User: The target is the archaeal DNA-directed RNA polymerase subunit Rpo11.

Target sequence: MKVKVVENKTNELKVELDDSTICEALRKELWEDKALVQASYSRKHPIENPILLIQTEGKSAKKALQDAVARLEKKNDEFAKALKAAVK

Starting nanobody, numbered sequentially: QVQLVESGGGLVQAGGSLRLSCAASGSISGALRSGWYRQAPGKQRELVAAITSLGNTLYADSVKGRFTISRDNAKNTVYLQMNSLKPGDTAVYYCNLVYYINGDYEDYWGQGTQVTVSS

Co-folded model of the target and the binder:
């Protein structure tokens, strides 16, 4: 998976991702952060990679993205544990 | 400190409409984000819709195209227009405001309003 930084300002981050599923998961997770003012993605053309736009207030956009990734990692770990217990 | 009071809930037939209002005791123009959450019996509270200080919106997939969130800063009120209601929309709906003041995030919640959609 490739991540390309398109814009890197303290409260505005744009990243290009080559996986639409990860992009949508990050967008949804970002909205859980109180600092979030915008999380959306778009494509210049239908077949191009999505560009995720993140805008924040207070916490930096980079920190908000890092925190969203950390929460997704935790959710994945919790799911793996629950699946192991359920399937035995 | 901001107090939030939701109104506009009730019983409605499937296919009907309701407009929820969230009246704030203070200015909402400074809020980073205004949102509506819902909780059905036995389920976790979920984000239904949000609108940010920049006017950006988010909708849960289950309500996209049917619900519209809006703000009226002059009235310090946040609205949720709910159209084409389905029995699956039955829940307690909660208003939430988030502020960033003096380096801290402060969020406020209403008491909730019941929405019941009959088939």
């Amino acid at each position: 998976m490739k991540v390309k930084v398109v814009e890197n300002k303290t409260n505005e981050l744009k990243v290009e991702l080559d996986d639409s599923t990860i992009c949508e998961a990050l967008r949804k997770e970002l909205w859980e952060d109180k600092a979030l003012v915008q999380a959306s993605y778009s494509r210049k053309h239908p077949i191009e990679n999505p560009i995720l736009l993140i805008q924040t207030e207070g916490k930096s956009a980079k920190k908000a993205l890092q925190d969203a990734v950390a929460r997704l990692e935790k959710k994945n770990d919790e799911f793996a544990k629950a699946l192991k217990a359920a399937v035995k | 400190q901001v107090q939030l009071v939701e109104s506009g809930g009730g019983l409605v037939q499937a296919g009907g409409s309701l407009r929820l209002s969230c009246a704030a005791s203070g200015s909402i123009s400074g809020a980073l984000r205004s949102g509506w959450y819902r909780q059905a019996p036995g389920k976790q509270r979920e984000l239904v819709a949000a609108i940010t200080s920049l006017g950006n919106t988010l909708y849960a997939d289950s309500v996209k195209g049917r619900f519209t969130i809006s703000r009226d800063n002059a009235k310090n009120t946040v609205y949720l227009q709910m159209n084409s209601l389905k029995p699956g929309d039955t829940a307690v709906y909660y208003c939430n405001l988030v502020y960033y003041i003096n380096g801290d995030y402060e969020d406020y919640w209403g008491q909730g309003t019941q929405v019941t959609v009959s088939s």

Expert: All structures and binding outcomes here are computed, not measured.

User: What does the nanobody trial Leu32Asp/Thr52Tyr/Leu54Ser do?

Expert: In the starting design, Leu32 touches target Glu57, Leu54 touches target Val37, and Thr52 contacts target Trp31 and Val37, hydrogen-bonding to the latter's backbone. The result is a large predicted loss, with no reliable pose. Aspartate may repel Glu57, and tyrosine may crowd threonine's site.

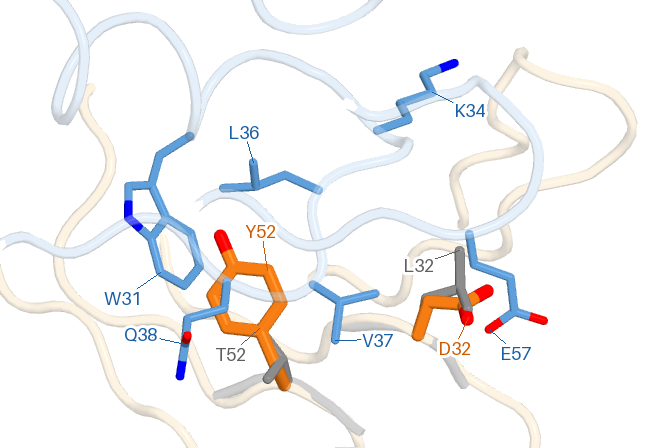
Thr52Tyr and Leu32Asp overlaid on the starting pose near target Trp31, Val37 and Glu57, with old side chains gray, new ones orange and target residues blue. Throughout, dashed lines are the polar contacts of just the one model drawn; only those that persist from model to model count as bonds in the text.

User: What about Thr52Asn/Asn56Leu?

Expert: This replaces the same CDR2 threonine, along with Asn56, which hydrogen-bonds to target Gln38. The calculation strongly disfavors it and finds no dependable placement. Asparagine may not reproduce threonine's fit, and leucine's side chain cannot hydrogen-bond.

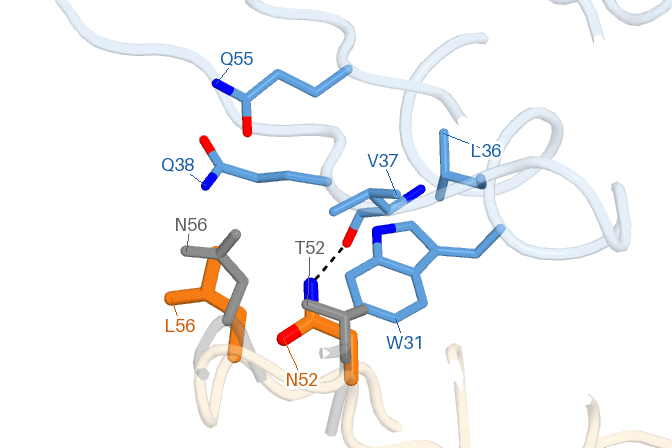
Thr52Asn and Asn56Leu near target Trp31, Val37 and Gln38.

User: And Leu54Val alone?

Expert: Leu54 rests against Val37 on a target strand. The variant is predicted to bind more tightly and becomes the incumbent, the design to beat. Val54 only grazes target Val37, Gln38 and Gln55, but binder Arg33 and Asn56 gain hydrogen bonds to the target backbone at Leu36 and Ala39, respectively. A shorter side chain may let the nanobody settle closer.

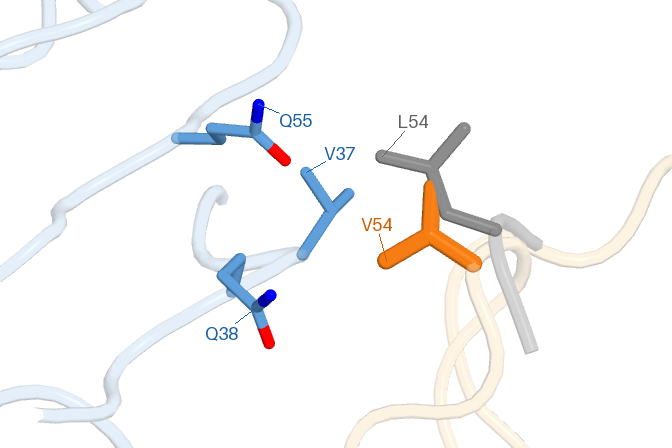
Leu54Val beside target Val37, Gln38 and Gln55.

User: How does Leu32Ile/Asn56Gly/Tyr105Leu compare?

Expert: Leu32 touches target Glu57, while Asn56 contacts target Trp31 and bonds to Gln38 and Ala39. In CDR3, Tyr105 lies against target Lys34 and Ala35 and hydrogen-bonds to the backbone of Glu57 and Lys59. This is a predicted gain, and all three mutations carry forward. Ile32 adds target Val37, Leu105 touches target Lys34, Ala35 and Gly58, and Gly56 makes little contact. Binder Arg33 also reaches target Lys34, and framework Leu47 meets target Trp31. Better packing may outweigh the lost hydrogen bonds, though no mutation can be credited alone.

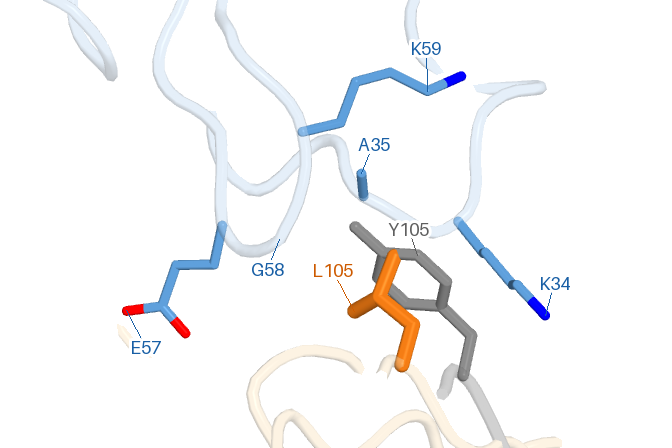
Tyr105Leu near target Lys34, Ala35 and Gly58.

User: What happens with Gly56Asn/Asp104Glu?

Expert: Gly56 brushes target Trp31, Val37 and Gln38, and Asp104 has no lasting contact. Predicted binding is much weaker. Asn56 regains its bond to Gln38, but binder Ile32 loses Val37, and binder Arg33 loses target Lys34 and Leu36. A side chain at 56 may displace CDR1, although Glu104 could contribute.

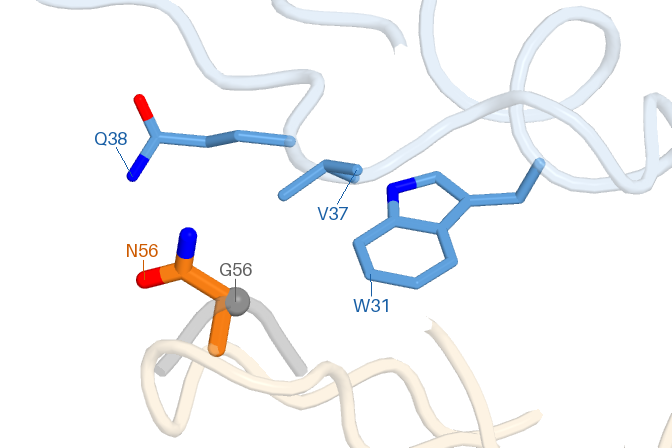
Gly56Asn near target Trp31, Val37 and Gln38.

User: And Ala50Pro/Thr52Ile/Leu58Met?

Expert: All three original residues touch Trp31 on a target helix, and Thr52 also bonds to the backbone of target Val37. A large predicted loss follows. The replacements still reach Trp31, but that bond disappears, and binder Ile32 and Val54 lose Val37. Isoleucine's lack of a hydroxyl may matter, as may backbone strain from proline.

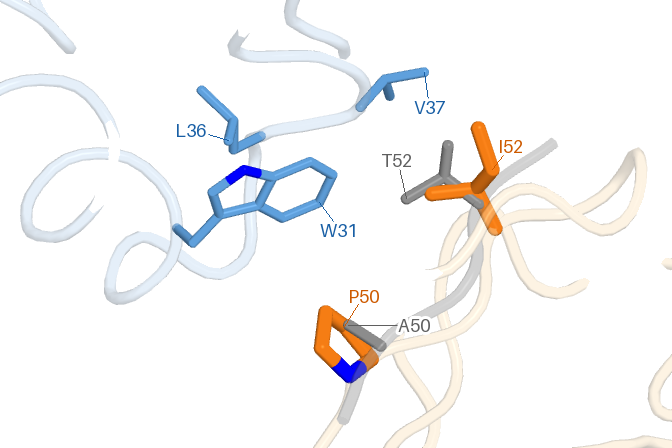
Thr52Ile and Ala50Pro near target Trp31 and Val37.

User: How does Leu58Tyr/Tyr100Arg/Leu105Ile fare?

Expert: Leu58 contacts target Trp31, Tyr100 covers target Glu57 and Gly58, and Leu105 sits against target Lys34, Ala35 and Gly58. The combination is heavily disfavored by the calculation, with no credible pose. Arginine could pair with Glu57, but may be a poor substitute for a flat ring against this loop.

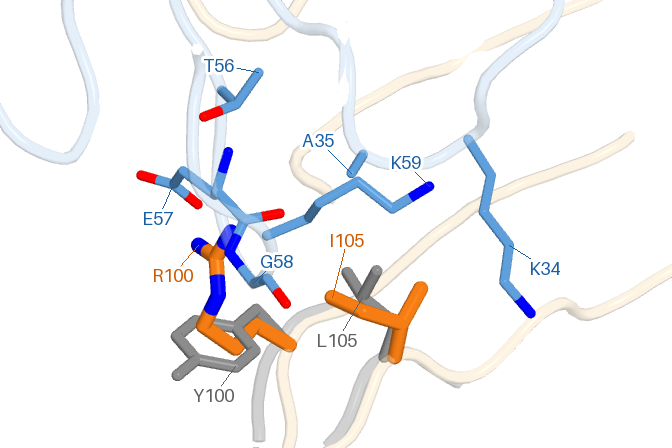
Leu105Ile and Tyr100Arg overlaid on the incumbent's pose near target Lys34, Glu57 and Gly58.

User: What about Gly56Trp/Val98Glu/Leu105Arg?

Expert: Gly56 skims target Gln38 and its surroundings, while Val98 and Leu105 both touch target Lys34. The variant is predicted to bind far more weakly, and its placement is uncertain. Tryptophan may not fit, and the new charges replace nonpolar contacts, with arginine possibly repelling Lys34.

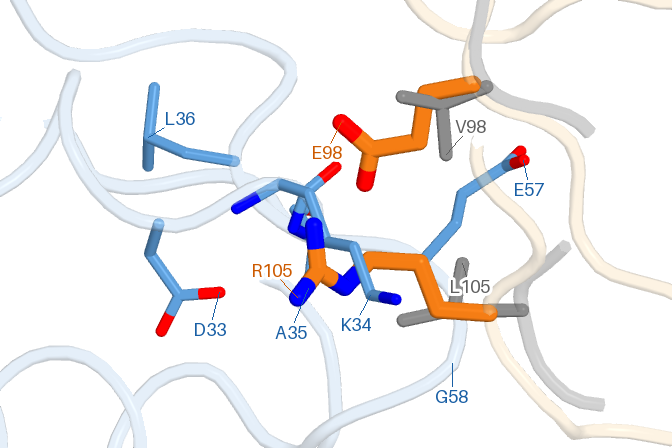
Leu105Arg and Val98Glu overlaid on the incumbent's pose around target Lys34 and Ala35.

User: And Val98Trp/Asp107Val?

Expert: Val98 leans on target Lys34, and Asp107 forms a salt bridge with it. The predicted loss is large, and no convincing complex emerges. Valine cannot keep the charge pairing, and tryptophan may be too bulky.

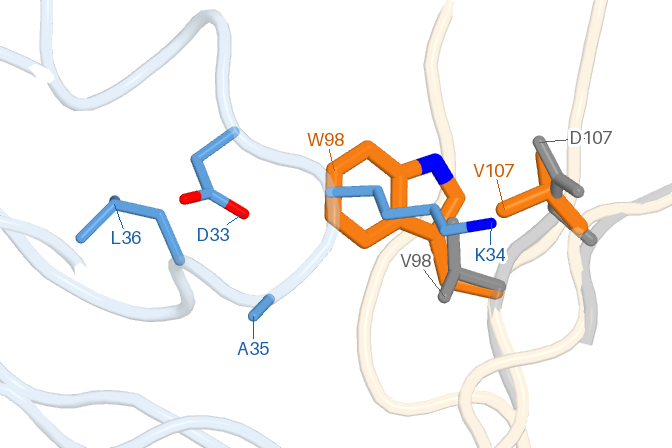
Val98Trp and Asp107Val overlaid on the incumbent's pose around target Lys34.

User: What does Arg33Ile/Thr57Leu do?

Expert: Arg33 hydrogen-bonds to the target backbone at Trp31, Asp33 and Leu36 and lies against Trp31 and Lys34. Thr57 only grazes target Trp31. The calculation strongly disfavors the pair, leaving the pose unresolved. Isoleucine's side chain cannot donate those bonds, which seems the likelier cause.

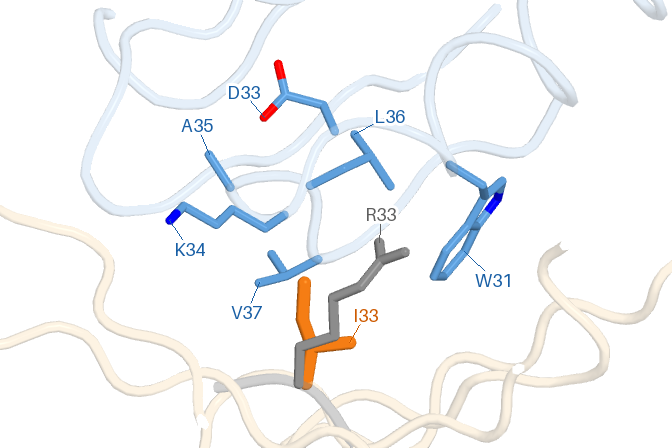
Arg33Ile overlaid on the incumbent's pose near target Trp31, Asp33 and Leu36.

User: And Arg33Leu/Tyr100Trp?

Expert: This replaces the same arginine and the tyrosine covering target Glu57 and Gly58. Predicted binding is far weaker, without a trustworthy pose. Leucine also lacks arginine's hydrogen-bond donors, though the larger ring at 100 may share the blame.

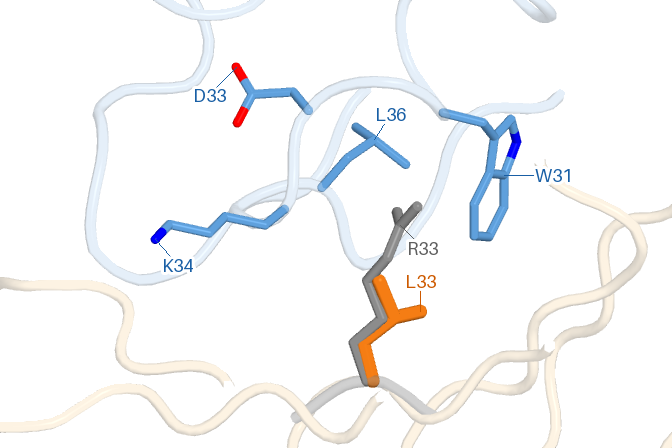
Arg33Leu overlaid on the incumbent's pose near target Trp31, Asp33 and Leu36.

User: How about Val54Asp alone?

Expert: In the incumbent, Val54 rests on target Val37. This single mutation brings a large predicted loss and no reliable placement. A carboxylate probably pays a price for shedding water beside a nonpolar residue.

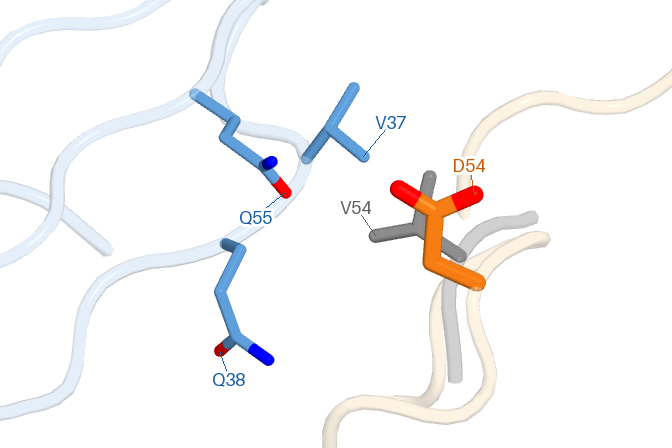
Val54Asp near target Val37, Gln38 and Gln55.

User: What comes of Gly30Ser/Ile32Leu/Leu105Asn?

Expert: Gly30 has no persistent contact, Ile32 touches target Val37 and Glu57, and Leu105 meets target Lys34, Ala35 and Gly58. The set is sharply disfavored by the calculation, with no settled pose. Polar asparagine may suit leucine's site poorly, or the other mutations may reshape CDR1.

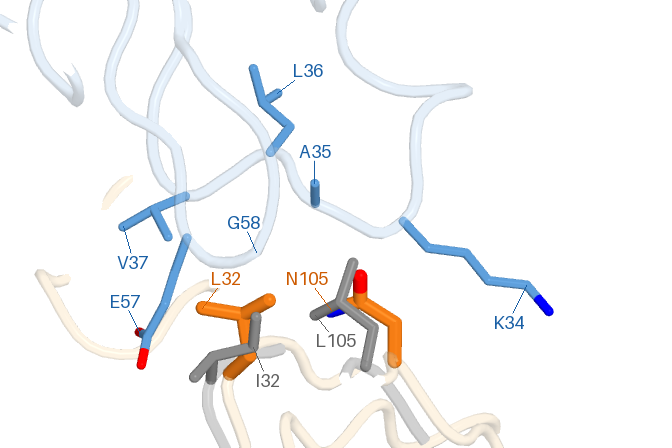
Leu105Asn and Ile32Leu near target Lys34, Ala35, Val37 and Glu57.

User: And Arg33His/Leu105Asp?

Expert: Both original residues touch target Lys34, and Arg33 also bonds to the nearby target backbone. Binding is predicted to be much weaker, and the pose is uncertain. Histidine is probably too short to replace arginine, and aspartate gives up nonpolar packing even if it attracts Lys34.

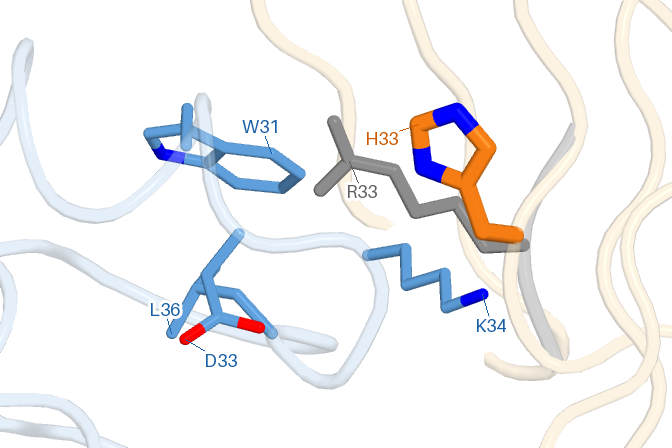
Arg33His overlaid on the incumbent's pose near target Trp31, Asp33 and Leu36.

User: What about Ile32Leu/Leu105Phe?

Expert: Ile32 spans target Val37 and Glu57, and Leu105 touches target Lys34, Ala35 and Gly58. The outcome is a large predicted loss. Both replacements keep those partners, but binder Arg33 and Leu47 stop packing against target Trp31, and binder Val98 loses Lys34. The altered shapes may shift the whole nanobody.

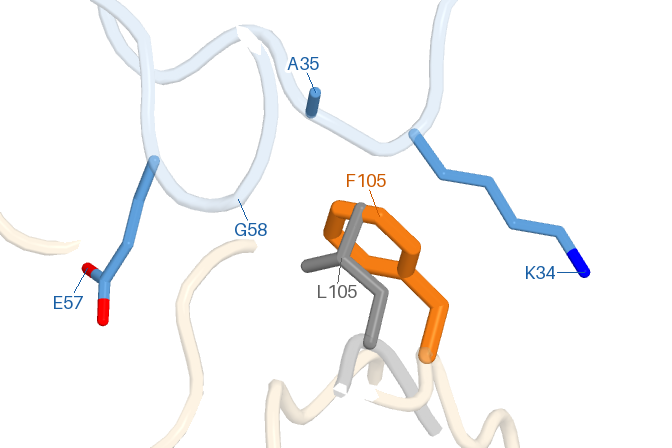
Leu105Phe beside target Lys34, Ala35 and Gly58.

User: How does Thr57Ser/Leu58Met fare?

Expert: Thr57 brushes target Trp31, and Leu58 sits against it. The pair is favored by the calculation and becomes the incumbent. The contacts are essentially unchanged, so they do not explain the predicted gain. Flexible methionine may fit the ring better, but it also appeared in the disfavored Ala50Pro/Thr52Ile/Leu58Met and is never tried alone.

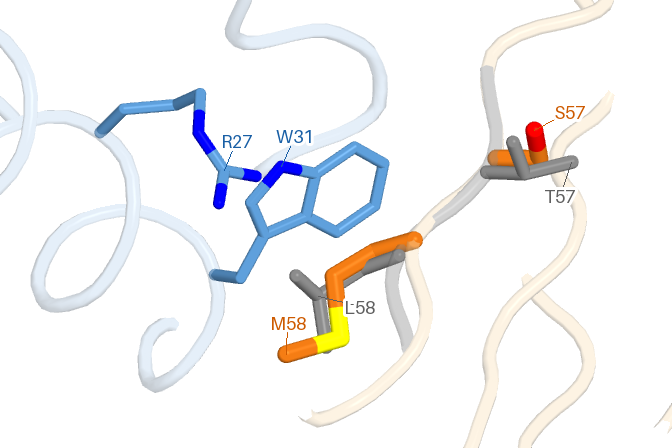
Leu58Met and Thr57Ser near target Arg27 and Trp31.

User: And Ser53Asn/Asp107Asn?

Expert: Ser53 lightly touches target Val37 and Glu57, and Asp107 forms the salt bridge with target Lys34. A large predicted loss results, with no dependable pose, so the incumbent stays. Neutralizing position 107 is a plausible cause, though Asn53 might also crowd the interface.

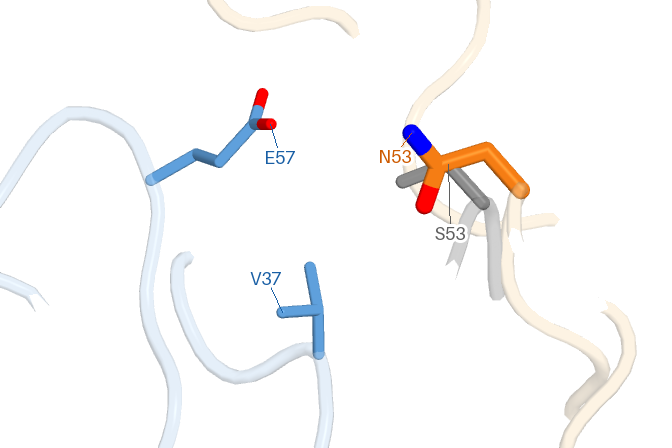
Ser53Asn overlaid on the incumbent's pose near target Val37 and Glu57.

User: Which design is best overall?

Expert: The one carrying Leu32Ile/Leu54Val/Asn56Gly/Thr57Ser/Leu58Met/Tyr105Leu. It is predicted to bind far more tightly than the starting nanobody, with a confidently modelled interface.

Final sequence: QVQLVESGGGLVQAGGSLRLSCAASGSISGAIRSGWYRQAPGKQRELVAAITSVGGSMYADSVKGRFTISRDNAKNTVYLQMNSLKPGDTAVYYCNLVYYINGDLEDYWGQGTQVTVSS

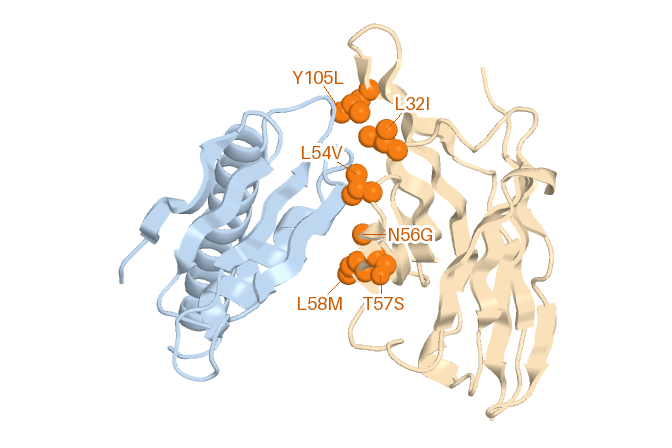
The final complex, with the target pale blue, the nanobody pale orange and side chains that differ from the start as orange spheres.

User: What does this target want from a binder?

Expert: The predictions favor nonpolar packing around a few well-placed polar groups. Target Trp31 is surrounded by binder Leu47, Ala50, Thr52 and Met58, while binder Arg33 bonds to the neighboring target backbone. Target Val37 suits compact, branched side chains: Ile32, Val54 and Thr52, which also bonds to its backbone. Target Lys34 is flanked by binder Val98 and Leu105 and pairs with Asp107. Binder Tyr100 covers target Glu57 and Gly58, and framework Asp61 forms a salt bridge with target Lys28.

The calculations favor keeping Arg33, Thr52 and Asp107, with glycine at 56. They argue against aspartate at 54, polar or charged residues at 105, and bulky rings at 52, 56 or 98. Only position 54 is tested in isolation, so the other preferences are inferred from combined mutations.